Side-chain changes in a minibinder against a DUF2533 protein

A lone tyrosine, near the C-terminus of the target, marks one end of a largely helical site with polar, charged and nonpolar stretches. The target is a DUF2533 domain-containing protein from Bacillaceae, and the binder is an 88-residue minibinder. Every structure and outcome here comes from computation, with no assay behind it.

Target sequence: MSVHKEISKHSNKQNQLVQQFMILDEQREKAIDEAVQLCSAGKPFTTDHINQVTNEINVLARRGVVPQRKLVTTEMVEEYVARLK

Starting binder: SKLDDVEARANETRRVIKGSEKAGEAYELIERIERVISLLRIKIKEYGEGAPIVEALIIILYALANQLLPEIVAVINYDREKKHPGRQ

Modelled complex:
Amino acid sequence: MSVHKEISKHSNKQNQLVQQFMILDEQREKAIDEAVQLCSAGKPFTTDHINQVTNEINVLARRGVVPQRKLVTTEMVEEYVARLK
Amino acid sequence: SKLDDVEARANETRRVIKGSEKAGEAYELIERIERVISLLRIKIKEYGEGAPIVEALIIILYALANQLLPEIVAVINYDREKKHPGRQ
Repeated sequence: MSVHKEISKHSNKQNQLVQQFMILDEQREKAIDEAVQLCSAGKPFTTDHINQVTNEINVLARRGVVPQRKLVTTEMVEEYVARLK
Repeated sequence: SKLDDVEARANETRRVIKGSEKAGEAYELIERIERVISLLRIKIKEYGEGAPIVEALIIILYALANQLLPEIVAVINYDREKKHPGRQ
């Protein structure tokens, strides 16, 4: 009884971390897509929102098995858009 | 119940990783989880929830579920790296 209850608590905690990561990583992908769309259109853009989410992911990564993500610079977005052309 | 919760999480995971070329190990773990859940339902009906075989299978089930978590993360990370160079 107490052994599998302890295992269940640990498994639930790790599952919550992975679910939080999936939500944040999807938000980061959407933020990157928005910056790429603005950059492609020749419009002003920032990577502030991307990096706000990136920092949240990296805080989460300190607690579990989820990966870290790199901060994104405007130069990285520009280089990526240039490669699409 | 607890078994229904685990089964629902396995089904949700299957949908999230569907179509990924690196999902093979995660699929294998999900199949093992489903087989253990099926066996657990039989053994609970046969011997009751407190039986030693049921408790042993519960420990196995949670070990498999715990193994699945890093496989899910690996699949997601691989798909991101492949799609968006420089996002690592």

Each mutant is built on the working design, the best so far, and compared with it. The first working design is the starting binder, which cannot be placed reliably on the target.

Ile58→Leu rearranges a nonpolar side chain in binder helix 3, where the isoleucine has no assignable contacts. The variant shows essentially unchanged predicted binding. Its placement is also uncertain, so the tie says little about side-chain shape, and Ile58 stays.

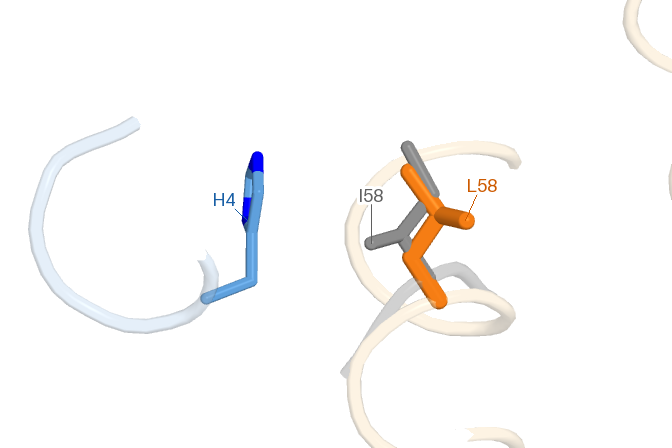
Ile58→Leu near target His4, with the old side chain gray, the new one orange and the target residue blue. Here and below, any dashes link polar atoms that lie close in one sampled model; a bond that most other predictions lack is treated as absent in the text.

Tyr62→Ile/Asn77→Arg/Arg80→Leu replaces a ring and moves a positive charge along helix 3, at residues with no established partners. The combination compromises predicted affinity and is dropped. No dependable pose appears, and the loss cannot be assigned to any one change.

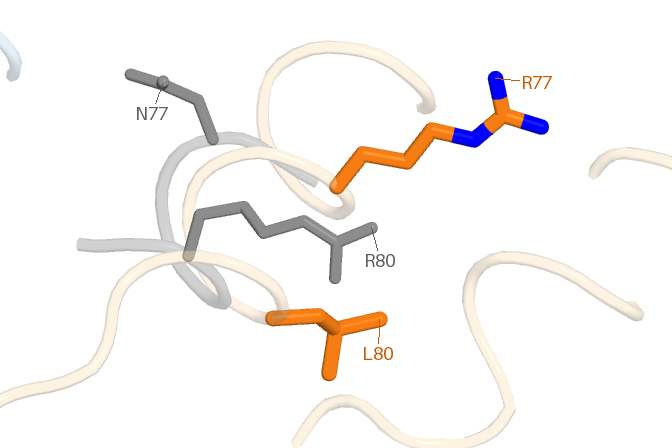
Arg80→Leu and Asn77→Arg, with the old binder laid onto the new pose and no target residue close enough to draw.

Glu55→Leu exchanges an acid in helix 3, its contacts unknown, for a hydrocarbon. Under this change, computed affinity goes down. The docking remains too uncertain to explain why, and Glu55 is kept.

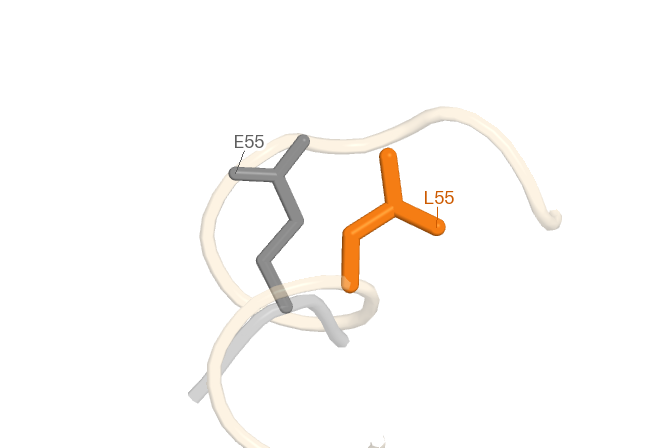
Glu55→Leu, with the old binder superposed on the new pose and no target residue in drawing range.

Ile59→Tyr puts a large ring on helix 3, where the isoleucine has no settled partner. The predicted binding verdict is that it worsens. The tyrosine's modelled neighbours cannot be trusted as contacts, so they offer no reason, and Ile59 stays.

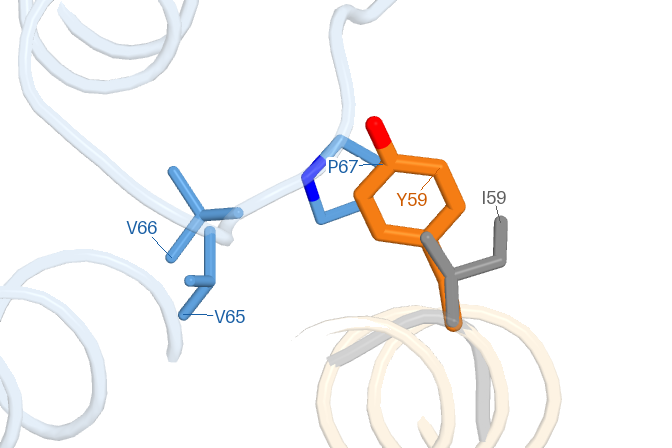
Ile59→Tyr with target Val65, Val66 and Pro67, the old binder laid onto the new pose.

Arg80→Asn makes a long, positive helix 3 residue of undetermined contacts short and neutral. This binder is predicted to engage the target less tightly than the working design does, and has no reliable placement. Arginine's charge or reach may matter, and it is retained.

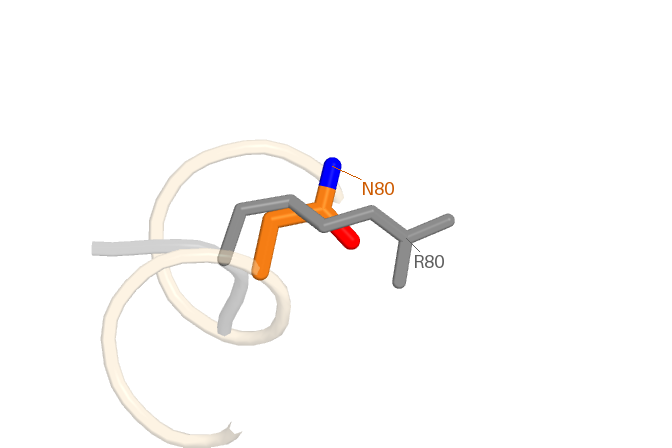
Arg80→Asn, with the old binder overlaid on the new pose and no target residue near enough to show.

Asn66→His/Leu69→Lys/Val73→Leu alters successive turns of helix 3, none with defined partners. The mutant underperforms the working design in the prediction and is set aside. Its pose is unresolved, and the effects of the changes cannot be separated.

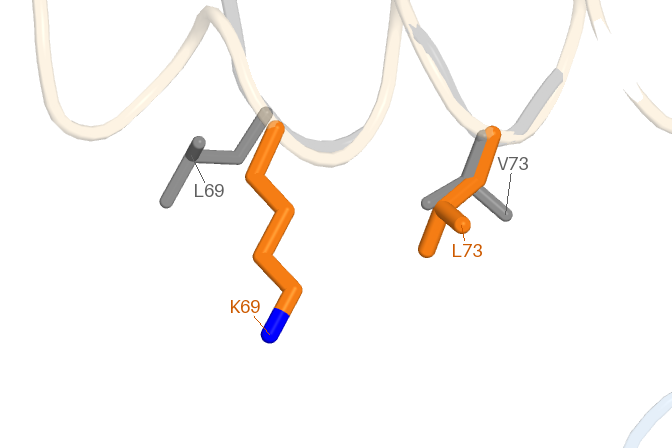
Leu69→Lys and Val73→Leu, with the old binder laid onto the new pose and no target residue in range.

Glu55→Phe tries an aromatic ring in place of the helix 3 glutamate, whose partners are still unknown. The variant shows reduced predicted binding and no trustworthy pose. Both nonpolar replacements lose, which suggests a preference for a polar or acidic side chain, and Glu55 remains.

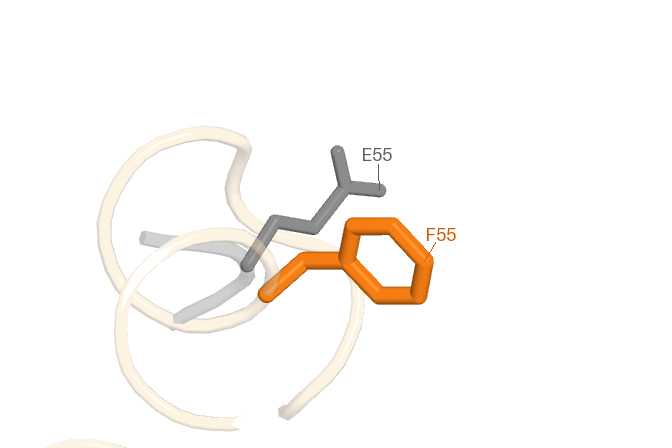
Glu55→Phe, with the old binder superposed on the new pose and no target residue close enough to draw.

Asn66→Thr/Asn77→Phe/Gln88→Glu replaces amides in helix 3 and at the tip of the binder's C-terminal loop, all without assignable contacts. The combination compromises computed affinity and is not kept. The placement is again too doubtful to supply a reason.

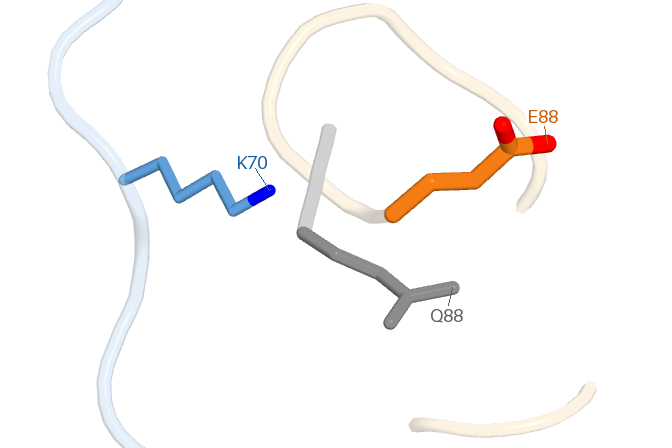
Gln88→Glu with target Lys70.

Arg87→Tyr swaps a flexible, charged residue of that loop, with no established partner, for a ring. Under this change, predicted affinity goes up sharply, and the binder takes a well-defined pose. Tyr87 lies against target Ile32, Val72 and Met76 and hydrogen-bonds to the backbone of target Met76 and Val77, while its own backbone bonds to target Arg28. This nonpolar cluster probably accepts a ring far more readily than a charge, giving the binder an anchor. The mutant becomes the working design.

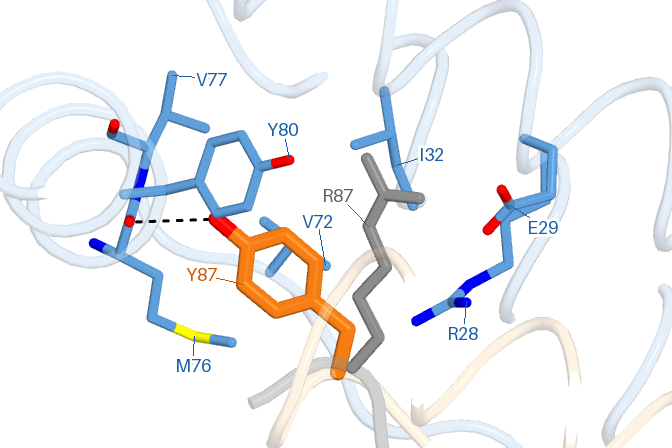
Arg87→Tyr with target Arg28, Glu29, Ile32, Val72, Met76, Val77 and Tyr80.

Glu12→Lys reverses a charge in binder helix 1, where the glutamate sits close to the likewise negative target Glu26. The verdict on computed binding is worse. Lys12 only grazes target Gln19, and binder Arg15 loses its salt bridge to Glu26. In this background, removing an apparent repulsion seems to buy no useful contact in return, though that does not fully explain the loss. The change is not carried forward here.

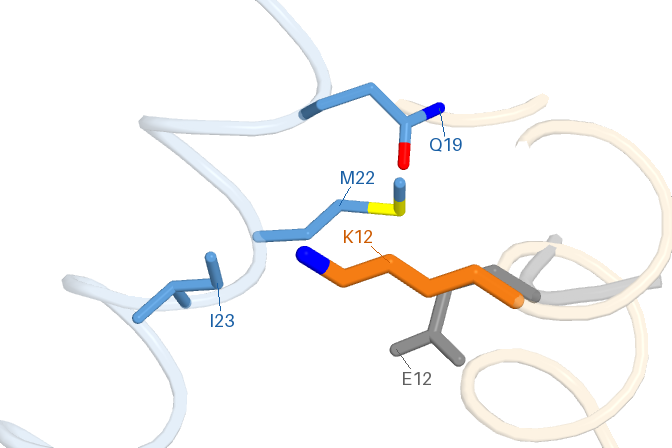
Glu12→Lys with target Gln19, Met22 and Ile23.

Ile72→Leu reshapes a helix 3 residue that rests on target Val18 and Met22. This binder is modelled as engaging the target more tightly than the working design does, and takes its place. Leu72 touches only Met22, but binder Arg9 gains a hydrogen bond to target Ser11, and binder Ile59 settles against target His4 and Ile7. Binder Arg9, Arg15 and Gln88 lose contact with target Gln19, Glu26 and Arg69, respectively. Leucine suits a helix better than the beta-branched isoleucine and may let the helices seat differently. The Arg15 salt bridge appears dispensable.

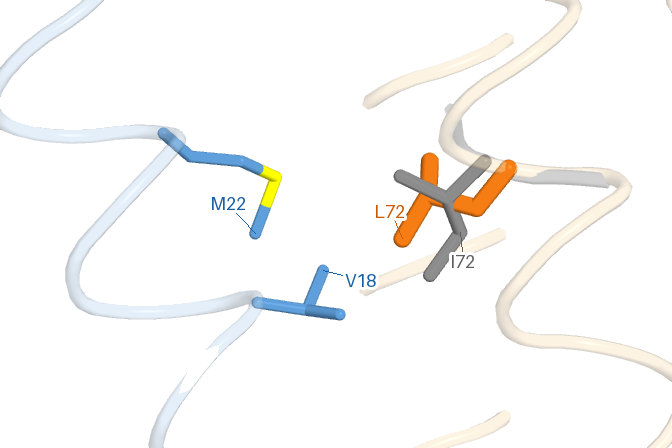
Ile72→Leu with target Val18 and Met22.

Arg9→Val shortens a helix 1 residue that hydrogen-bonds to target Ser11 and Asn12 and lies along target Asn15. The mutant falls far below the working design in predicted binding. Valine makes no lasting contact, and binder Asn66 and Leu69 no longer press against target Ser11 and Asn15, respectively, although binder Tyr62 gains a hydrogen bond to target Ser8. This polar stretch probably needs arginine's length and hydrogen-bond donors, so Arg9 stays.

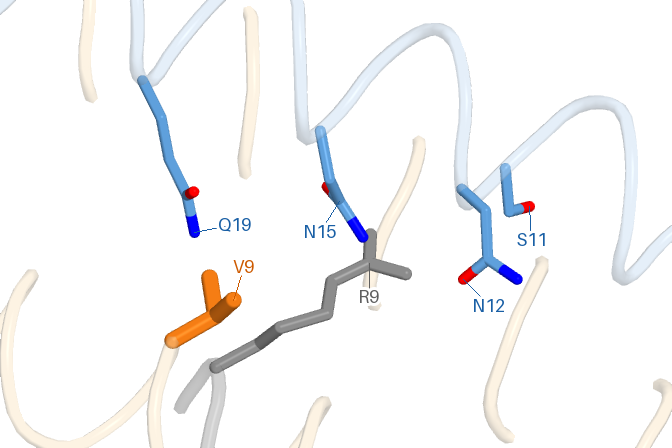
Arg9→Val with target Ser11, Asn12, Asn15 and Gln19.

Lys2→Glu/Glu12→Lys/Tyr87→Phe alters both ends of the binder. In helix 1, Lys2 only brushes target His4 and Ser8, and Glu12 now has no consistent partner. Tyr87 holds its earlier contacts and also leans on target Tyr80. The variant shows improved predicted binding and becomes the working design.

Glu2 hydrogen-bonds to target His4, as binder Glu55 now does, and Lys12 rests on and hydrogen-bonds to target Gln19. Phe87 gives up the hydroxyl's bonds but keeps the other contacts and adds packing against target Val77. Binder Pro85 meets target Tyr80, binder Gln88 pairs backbone to backbone with target Lys70, and binder Asn66 leaves target Ser11. An acid may suit the histidine, and a plain ring the nonpolar cluster, but no single change can take the credit. Lys12 lost when tried alone in an earlier background, so it may be helping here or merely carried along.

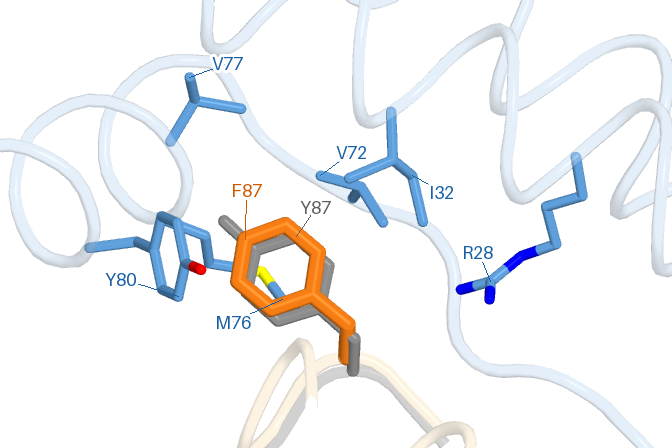
Tyr87→Phe with target Arg28, Ile32, Val72, Met76, Val77 and Tyr80.

Phe87→Leu shrinks the loop residue nestled among target Ile32, Val72, Met76, Val77 and Tyr80. The mutant performs about like the working design in the prediction. Leucine no longer reaches Val72 or Val77, but keeps the remaining packing and the backbone bond to target Arg28. Nonpolar bulk therefore seems to matter more than aromaticity. With nothing gained, Phe87 stays.

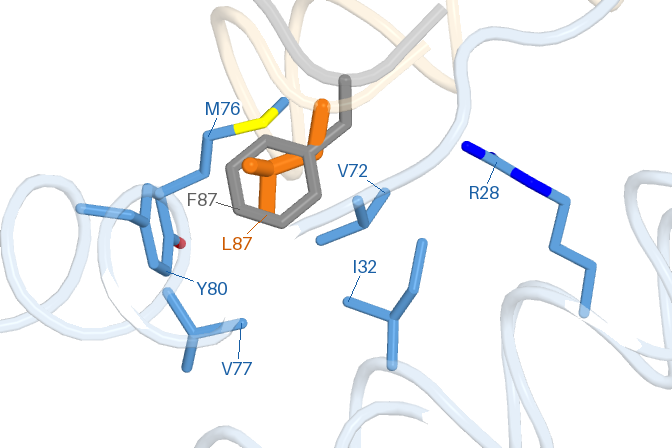
Phe87→Leu with target Arg28, Ile32, Val72, Met76, Val77 and Tyr80.

Asn77→Gln lengthens a helix 3 amide that hydrogen-bonds to Arg69 in a target loop. Under this change, expected affinity holds about steady. Glutamine keeps that bond and also touches target Pro67. Either amide seems to serve, the extra contact perhaps offset by extra flexibility, and Asn77 is kept.

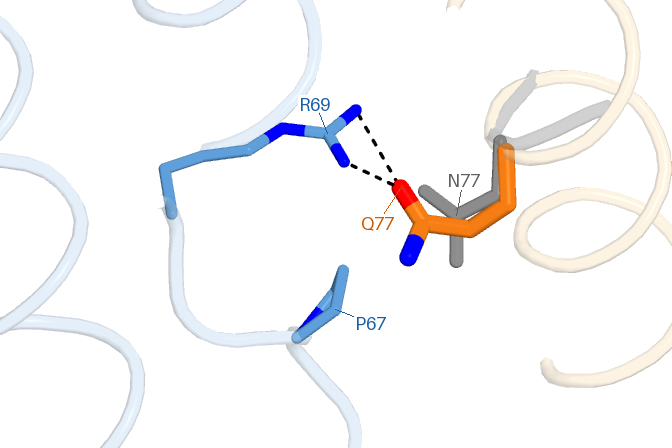
Asn77→Gln with target Pro67 and Arg69.

Arg80→Lys/His84→Asn/Gly86→Glu spans the end of helix 3 and the loop. Binder Arg80 forms salt bridges with target Asp25 and Glu26 and lies against target Glu29, close to the positive target Arg69. His84 hydrogen-bonds to target Glu29 and Asp33 and touches target Ile32 and Tyr80, while the Gly86 backbone bonds to target Lys70. The predicted verdict is weaker binding.

Lys80 keeps arginine's neighbours except Glu26, and Asn84 is left with only a hydrogen bond to target Tyr80. Glu86 forms a salt bridge with target Arg83, but the bond to Lys70 is gone. Binder Lys83 lets go of target Asp33 and Tyr80, and binder Pro85 also leaves Tyr80, while binder Asn66 returns to target Ser11. A looser hold on the target's acidic stretch is a plausible cause, though no change is isolated. The working design stands.

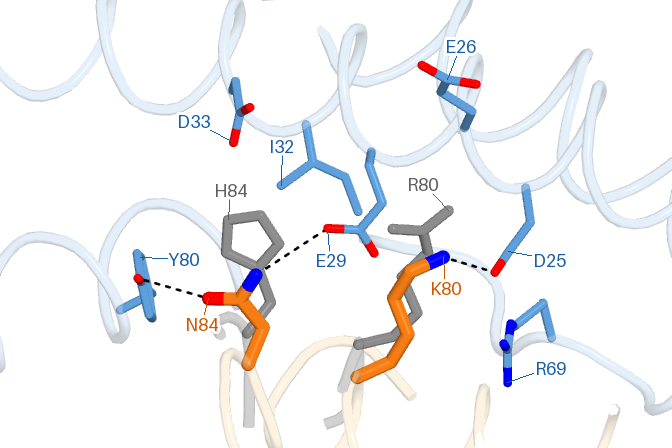
Arg80→Lys and His84→Asn with target Asp25, Glu26, Glu29, Ile32, Asp33, Arg69 and Tyr80.

The best design overall carries Lys2→Glu/Glu12→Lys/Ile72→Leu/Arg87→Phe relative to the start. Its predicted binding is far better, and its interface is modelled with confidence.

Final binder: SELDDVEARANKTRRVIKGSEKAGEAYELIERIERVISLLRIKIKEYGEGAPIVEALIIILYALANQLLPELVAVINYDREKKHPGFQ

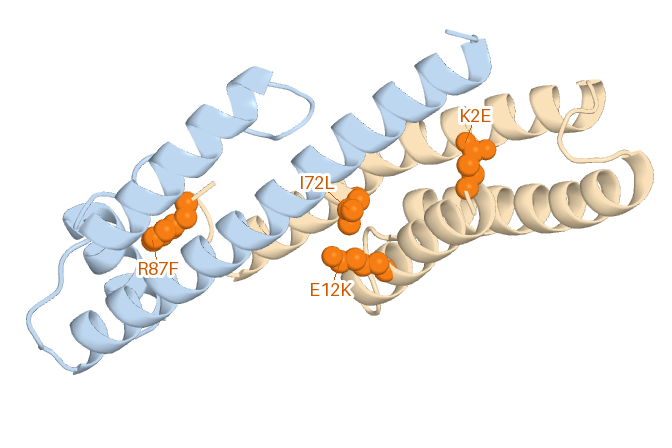
The whole final complex, with the target pale blue, the binder pale orange and the side chains that differ from the start as orange spheres.

The predictions favor, above all, a bulky, largely nonpolar side chain at binder position 87, set against target Ile32, Met76 and Tyr80, and a long hydrogen-bond donor at position 9, reaching target Ser11 and Asn12. Tyrosine, phenylalanine and leucine all serve at 87, and arginine serves at 9. Along helix 3 they prefer leucine to isoleucine at 72, against target Met22, and accept either amide at 77, facing target Arg69.

They also favor glutamate at 55 beside target His4, and arginine at 80 across from target Asp25 and Glu26. Support for binder Glu2, Lys12, His84 and Gly86 comes only from combined changes. The choices to avoid are arginine at 87, a short nonpolar residue at 9, nonpolar residues at 55, a short neutral one at 80, and trusting a charge reversal merely because like charges sit close together.